# Substitutions in a minibinder against a plant LRR protein

The starting design was a 63-residue minibinder with strands followed by a helix, and it could not be placed on its target with any certainty. That target was a disease resistance R13L4/SHOC-2-like LRR domain-containing protein from Solanoideae, possibly a single domain of it.

Target sequence: MALIGIISRELGNLTFLVSLDLGSNKFHGNLPQEMANLHRLKVLDLSFNSFSGEVPSWFGFLHQLQALNLGNNSFTGSIPSSFYNMPKLETLNLKFNSIEGQIPKVIGSLINLRVLNLIGNKLVGFIPTSLSNASRLETLEISYN

Starting binder sequence: QLFRLISETDKGKPSTFEIYADGDNFILDLVTFKGEKRTYTLKTLKEAYKKVLALLEELDAES

Backbone model:
Amino acid sequence: MALIGIISRELGNLTFLVSLDLGSNKFHGNLPQEMANLHRLKVLDLSFNSFSGEVPSWFGFLHQLQALNLGNNSFTGSIPSSFYNMPKLETLNLKFNSIEGQIPKVIGSLINLRVLNLIGNKLVGFIPTSLSNASRLETLEISYN
Amino acid sequence: QLFRLISETDKGKPSTFEIYADGDNFILDLVTFKGEKRTYTLKTLKEAYKKVLALLEELDAES
């Protein structure tokens, strides 16, 4: 049986968290901004849920983040420019959401990025030339936009 | 269906929490930084979050 409901604000009180995997559940609603308090977080997997709302700009407070997976949700809005604040990011998976706008230039500042998966969104425009600065990139998936 | 948390105490000693539904209950499984295994049964996800917080404070004091 899957976990169902919204994410409690009180999750932000667990400031010692380094890894959080809520994937493959039936969570819905917006992510609480109190999650910005999880400053030690290295891995966040929220994939395969029904989360909605815009991709939060406050992810930029998660400076230690190495893996972010929001795949297979109902996120909207654009990829926030605040993502440049996650320089340790190795994996960014936003596949199968309703994300729109252009891939922001700041994505190229993610020099540790190995995996970028944006398949199945509503992105427009070209891949920014700054992405060539992400010299460790091993996987780039951008189809079906 | 797995809710997995890994946390470190202020002294860098990790513990793993897993939360899953079992009927009308939520089961919280903890493996402490010493390898000790504990299991708790809770009625709501909110209670499970509160239990994780209390256990983290206890484990930080023990580390």

All structures and effects on binding were computed, and none was tested by experiment.

## Round 1: I6->V

Binder I6, in the first strand, had no reliably known partners. The predicted verdict on I6->V was essentially unchanged binding. V6 formed backbone hydrogen bonds with target V18 and S19 and rested against both. Such pairing is open to either β-branched residue, which may explain the tie. The start remained the running best.

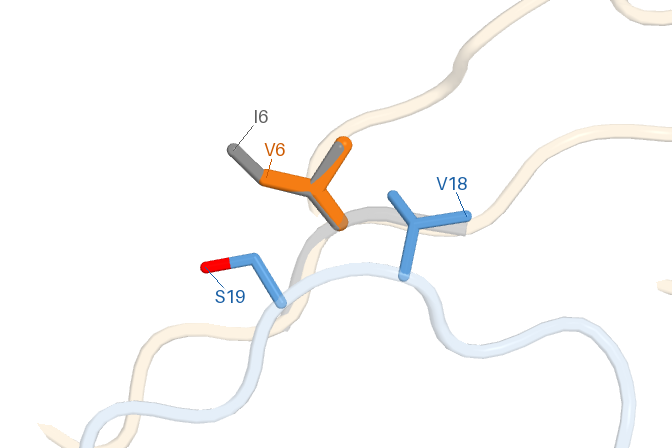
I6->V beside target V18 and S19, with the old side chain gray, the new one orange and target residues blue. Only one of the repeated predictions is pictured each time, with dashes for its possible hydrogen bonds; the text goes by what most predictions agree on, which may be fewer bonds.

## Round 2: R4->S + E8->H

Binder R4 and E8, also in the first strand, had no assignable contacts. The pair gave a worse predicted binder and was dropped. This variant could not be placed reliably either, so no contact explained the loss.

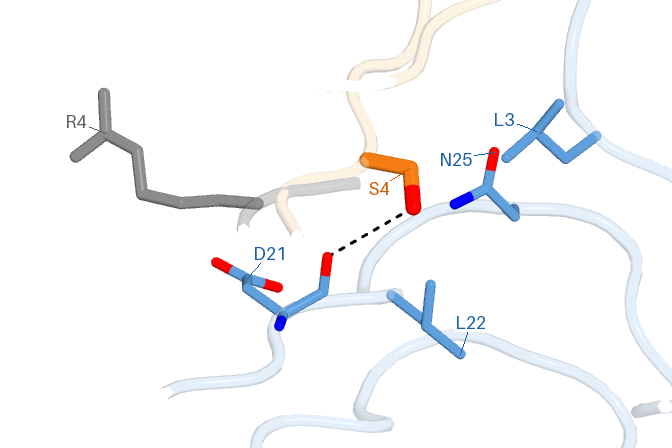
R4->S, with the old binder laid onto the new pose, near target L3, D21, L22 and N25.

## Round 3: F3->I

The partners of binder F3, in the same strand, were likewise uncertain. Upon F3->I, the complex was predicted to form far more readily. I3 nestled against target L3, L22 and F27. A branched aliphatic side chain probably fitted this hydrophobic patch better than a broad ring. The variant became the running best.

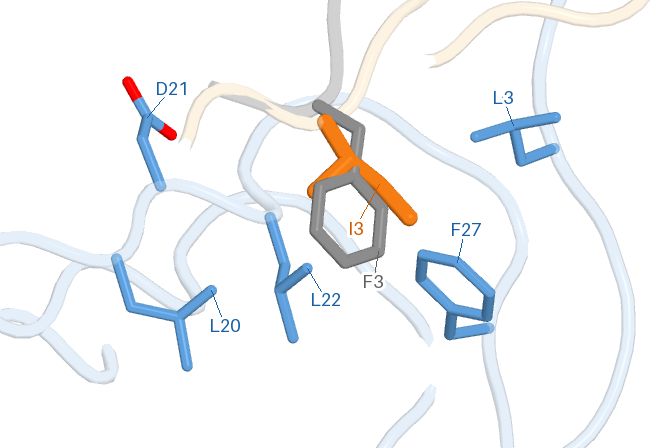
F3->I among target L3, L20, D21, L22 and F27.

## Round 4: I19->M

Binder I19, in the second strand, only grazed target L3. Modeling indicated that I19->M weakened the interface. M19 grazed the same residue, while binder K46 lost contact with target S8. Flexible methionine may have supported the binder's fold less well, and I19 stayed.

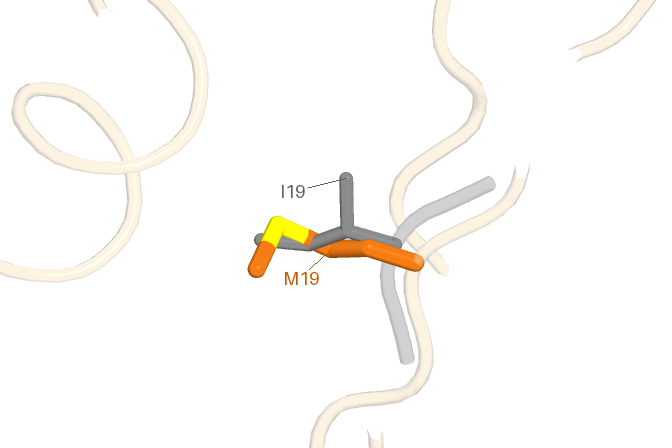
I19->M, with no target residue near enough to draw.

## Round 5: S7->H

Binder S7, in the first strand, lay against target F16 and L17. For S7->H, binding was expected to be far weaker than the running best's. H7 kept only target F16, and binder E8 lost its backbone hydrogen bonds to target F16 and R40. Binder K46 traded contact with target S8 for a salt bridge to target E10. The larger ring likely pried this end of the strand away, and S7 was retained.

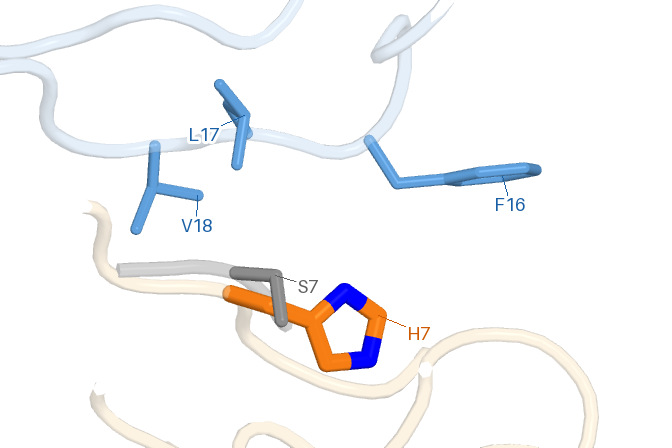
S7->H beside target F16, L17 and V18.

## Round 6: Q1->G

Binder Q1, at the N-terminus, made backbone hydrogen bonds with target S24 and N25. The computed verdict on Q1->G was improved binding. G1 instead bonded to the backbone of target M1. Glycine's small size and flexibility may have let the terminus settle more comfortably. It was carried forward.

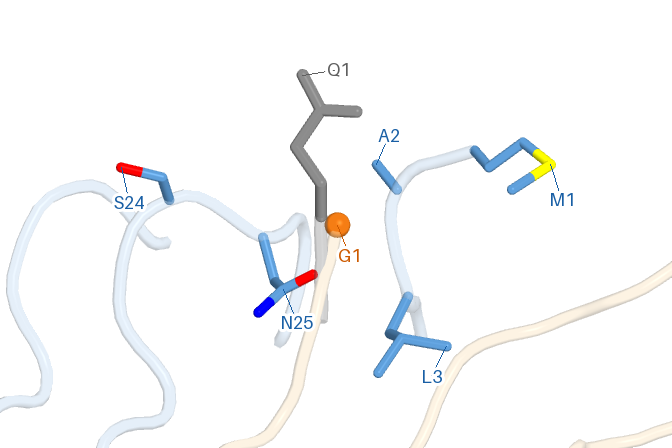
Q1->G near target M1, A2, L3, S24 and N25.

## Round 7: G1->W + Y49->W

Binder G1 bonded to the backbone of target M1, and binder Y49, in the helix, touched target L11. The result was a worse binder by prediction. W1 lay against target M1, A2 and S24 without that bond, while W49 reached target E10, L11 and L14. Added bulk may have been costly at either site, and neither substitution was kept.

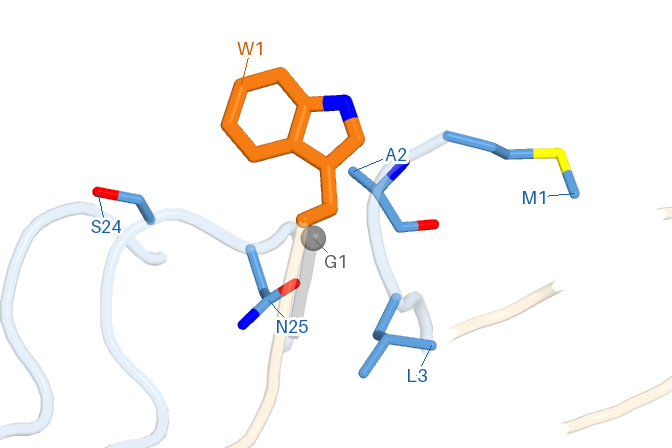
G1->W near target M1, A2, L3, S24 and N25.

## Round 8: T9->Q

Binder T9, in the first strand, brushed target R40. Upon T9->Q, the modeled complex formed less readily. Q9 held no lasting contact. Target R40 lost its hydrogen bond to the backbone of binder E8 and its salt bridge with binder D10, and binder L56 left target L14. Threonine favors strands and probably kept its neighbors aligned, and it remained in place.

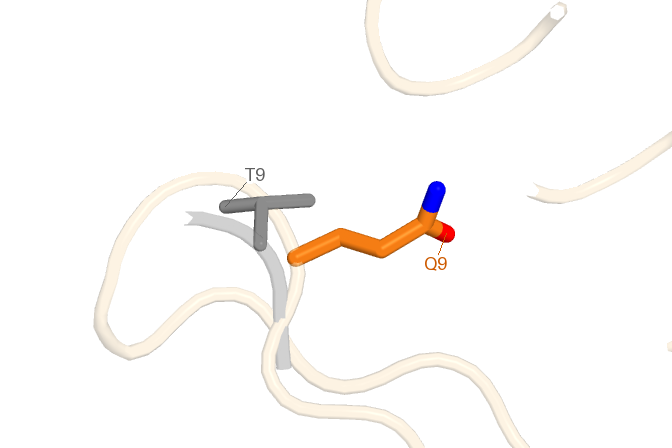
T9->Q, with no target residue within drawing distance.

## Round 9: L2->K

Binder L2, in the terminal loop, hydrogen-bonded through its backbone to target N25. In the model, L2->K strengthened the interface. K2 made the same bond, so the contacts did not explain the gain. K2 joined G1 and I3 in the running best.

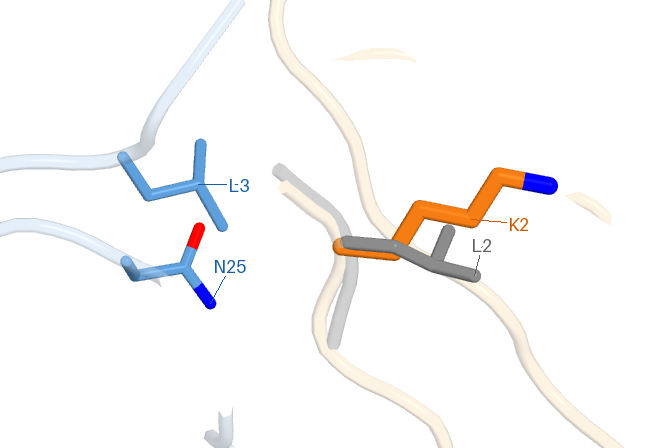
L2->K beside target L3 and N25.

## Round 10: R4->E

Binder R4 paired backbone to backbone with target D21. For R4->E, expected binding was on par with the running best's. E4 preserved the pairing despite bringing a negative charge near that aspartate, suggesting that the main chain mattered most here. R4 stayed.

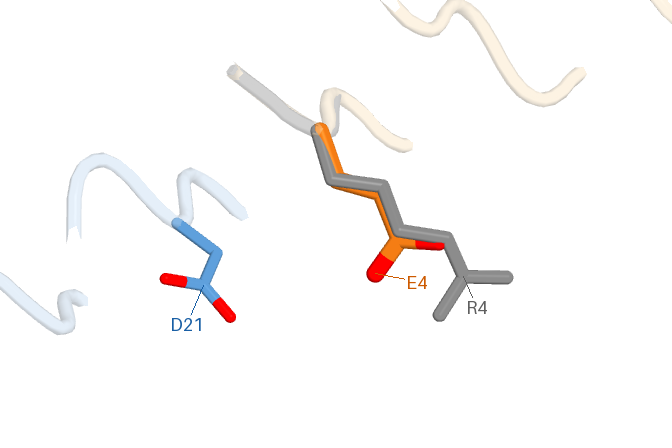
R4->E beside target D21.

## Round 11: L45->K

Binder L45, in the helix, leaned on target F27. The predicted verdict on L45->K was reduced binding. K45 instead hydrogen-bonded to the backbone of target I4, and binder Y49 gained contact with target S8. These additions apparently did not repay the lost hydrophobic packing, so L45 was retained.

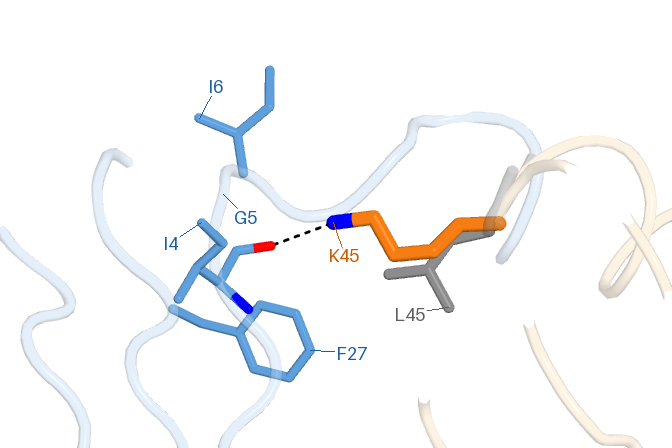
L45->K near target I4, G5, I6 and F27.

## Round 12: K2->H + Y20->L

Binder K2 bonded to target N25, while binder Y20, in the second strand, skimmed target L3. Together the substitutions made a worse predicted binder. H2 kept the backbone bond, but L20 had no persistent target contact. Binder S7 gained contact with target L17, and binder K46 lost contact with target E10. The loss could not be assigned to either substitution, and both were dropped.

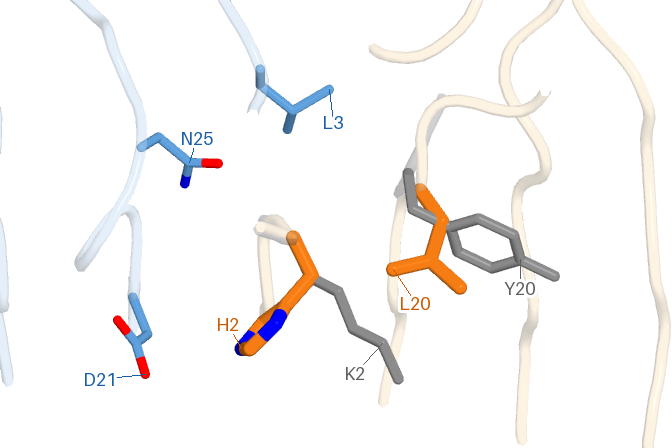
K2->H + Y20->L with target L3, D21 and N25.

## Round 13: Y49->D + E57->L

On the binder's helix, Y49 touched target L11 and E57 just reached target F16. Upon Y49->D + E57->L, the complex was predicted to form about as readily. D49 lay against target E10, which binder K46 no longer touched, and L57 remained marginal to target F16. The sites may have been tolerant, or the effects may have cancelled. The running best was unchanged.

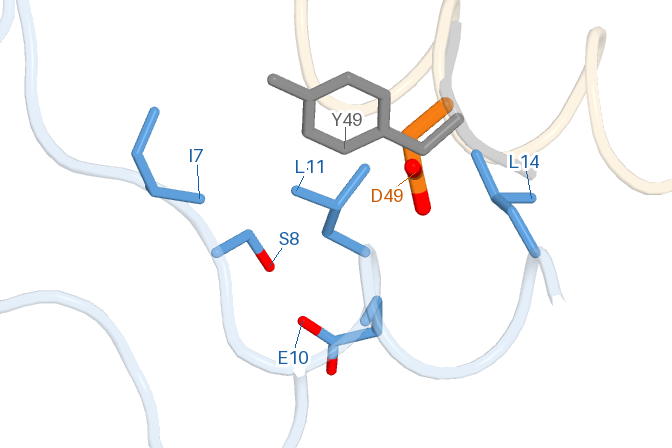
Y49->D near target I7, S8, E10, L11 and L14.

## Round 14: F26->R

Binder F26, in the third strand, rested on target L3. Modeling suggested that F26->R left the interface about as strong. R26 scarcely reached that leucine, while binder A21 gained contact with target M1, perhaps compensating. F26 stayed.

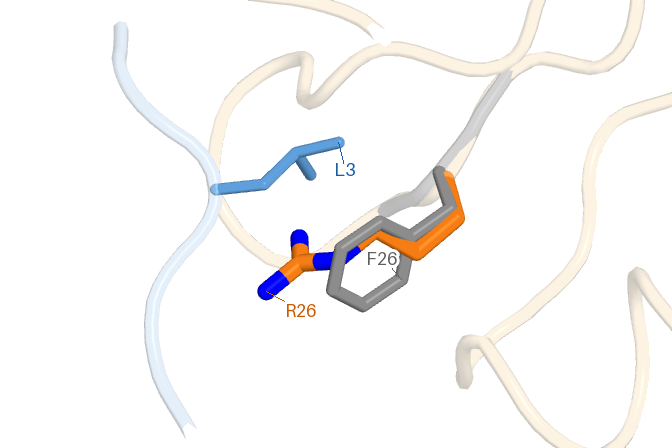
F26->R beside target L3.

## Round 15: K50->R + L56->N

In the binder's helix, K50 had no stable target partner, and L56 touched target L14 and F16. For this variant, binding was expected to be stronger than the running best's. R50 formed a salt bridge with target E10, and N56 kept only target F16. Binder V52 and L53 gained contact with target F16, as did binder Y49 with target S8. Meanwhile binder L53 left target N13, and binder D60 left target F16.

Both the charge pair and the repacked helix plausibly helped, but neither substitution was tested alone. They were carried forward together.

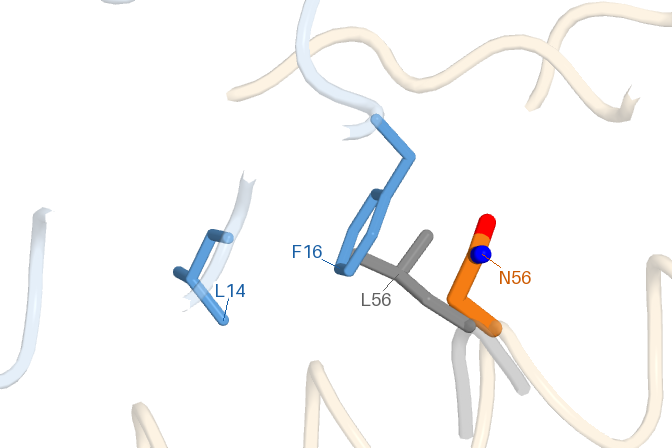
L56->N beside target L14 and F16.

## Round 16: G1->I + G23->F

Binder G1 now only skirted target M1, A2, L3, S24 and N25, and binder G23, in a loop, grazed target M1. The computed verdict on the pair was reduced binding. I1 lay against target A2, while F23 found no lasting partner. Either loop may have needed glycine's flexibility, and both glycines stayed.

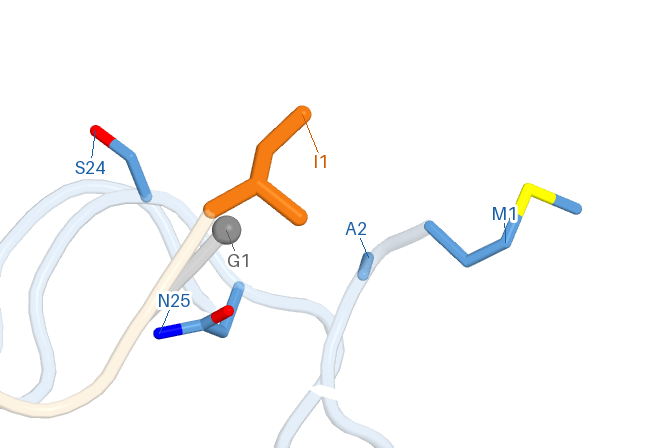
G1->I near target M1, A2, S24 and N25.

## Round 17: N56->F

Binder N56 sat against target F16. N56->F brought no appreciable change in predicted binding. F56 touched the same residue, while binder L53 lost contact with target L14. An aromatic ring apparently offered no net advantage, and N56 was retained.

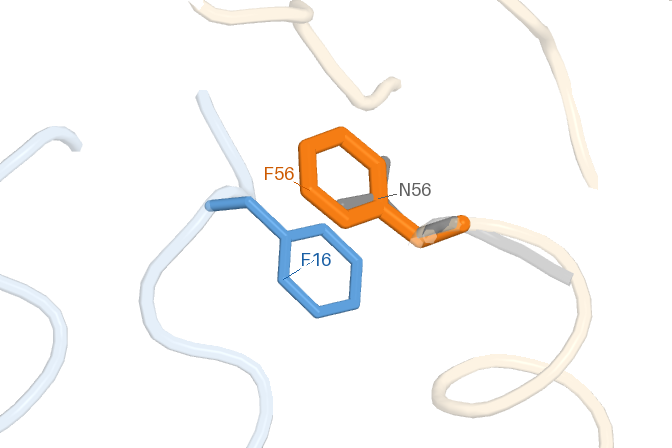
N56->F beside target F16.

## The best design and what the target favors

The best design came from round 15 and carried Q1->G + L2->K + F3->I + K50->R + L56->N. It was predicted to bind far better than the start, with a confidently modeled interface.

Final binder sequence: GKIRLISETDKGKPSTFEIYADGDNFILDLVTFKGEKRTYTLKTLKEAYRKVLALNEELDAES

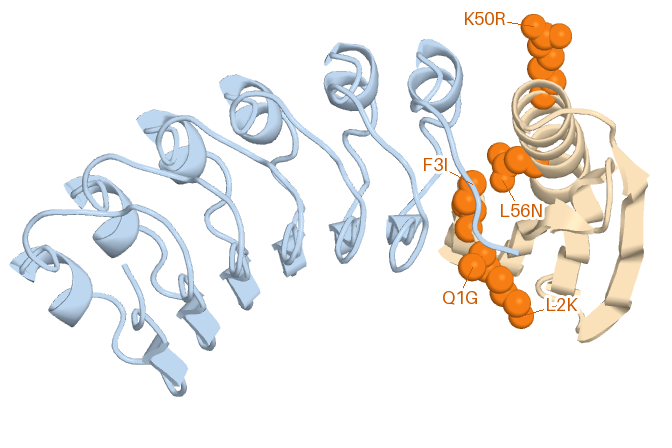
The final complex, with the target pale blue, the binder pale orange and side chains that differ from the start as orange spheres.

The predictions favored a first strand paired through its backbone, with binder R4, I6 and E8 meeting target D21, S19, V18 and F16. The clearest side-chain preferences were isoleucine at binder position 3, against target L3, L22 and F27, and a small serine at position 7. Binder L5 added hydrophobic contact with target L17 and L20. Glycine and lysine were preferred at binder positions 1 and 2, and β-branched residues at 9 and 19.

On the helix, the favored arrangement put hydrophobic binder L45 against target F27, and binder V52 and L53 against target L14 and F16. Binder R50, introduced together with N56, paired with target E10.

The predictions argued against bulk at binder position 7, phenylalanine at 3 and lysine at 45. Variants that replaced loop glycines with large hydrophobic residues also fared worse, although those substitutions were tested only in pairs.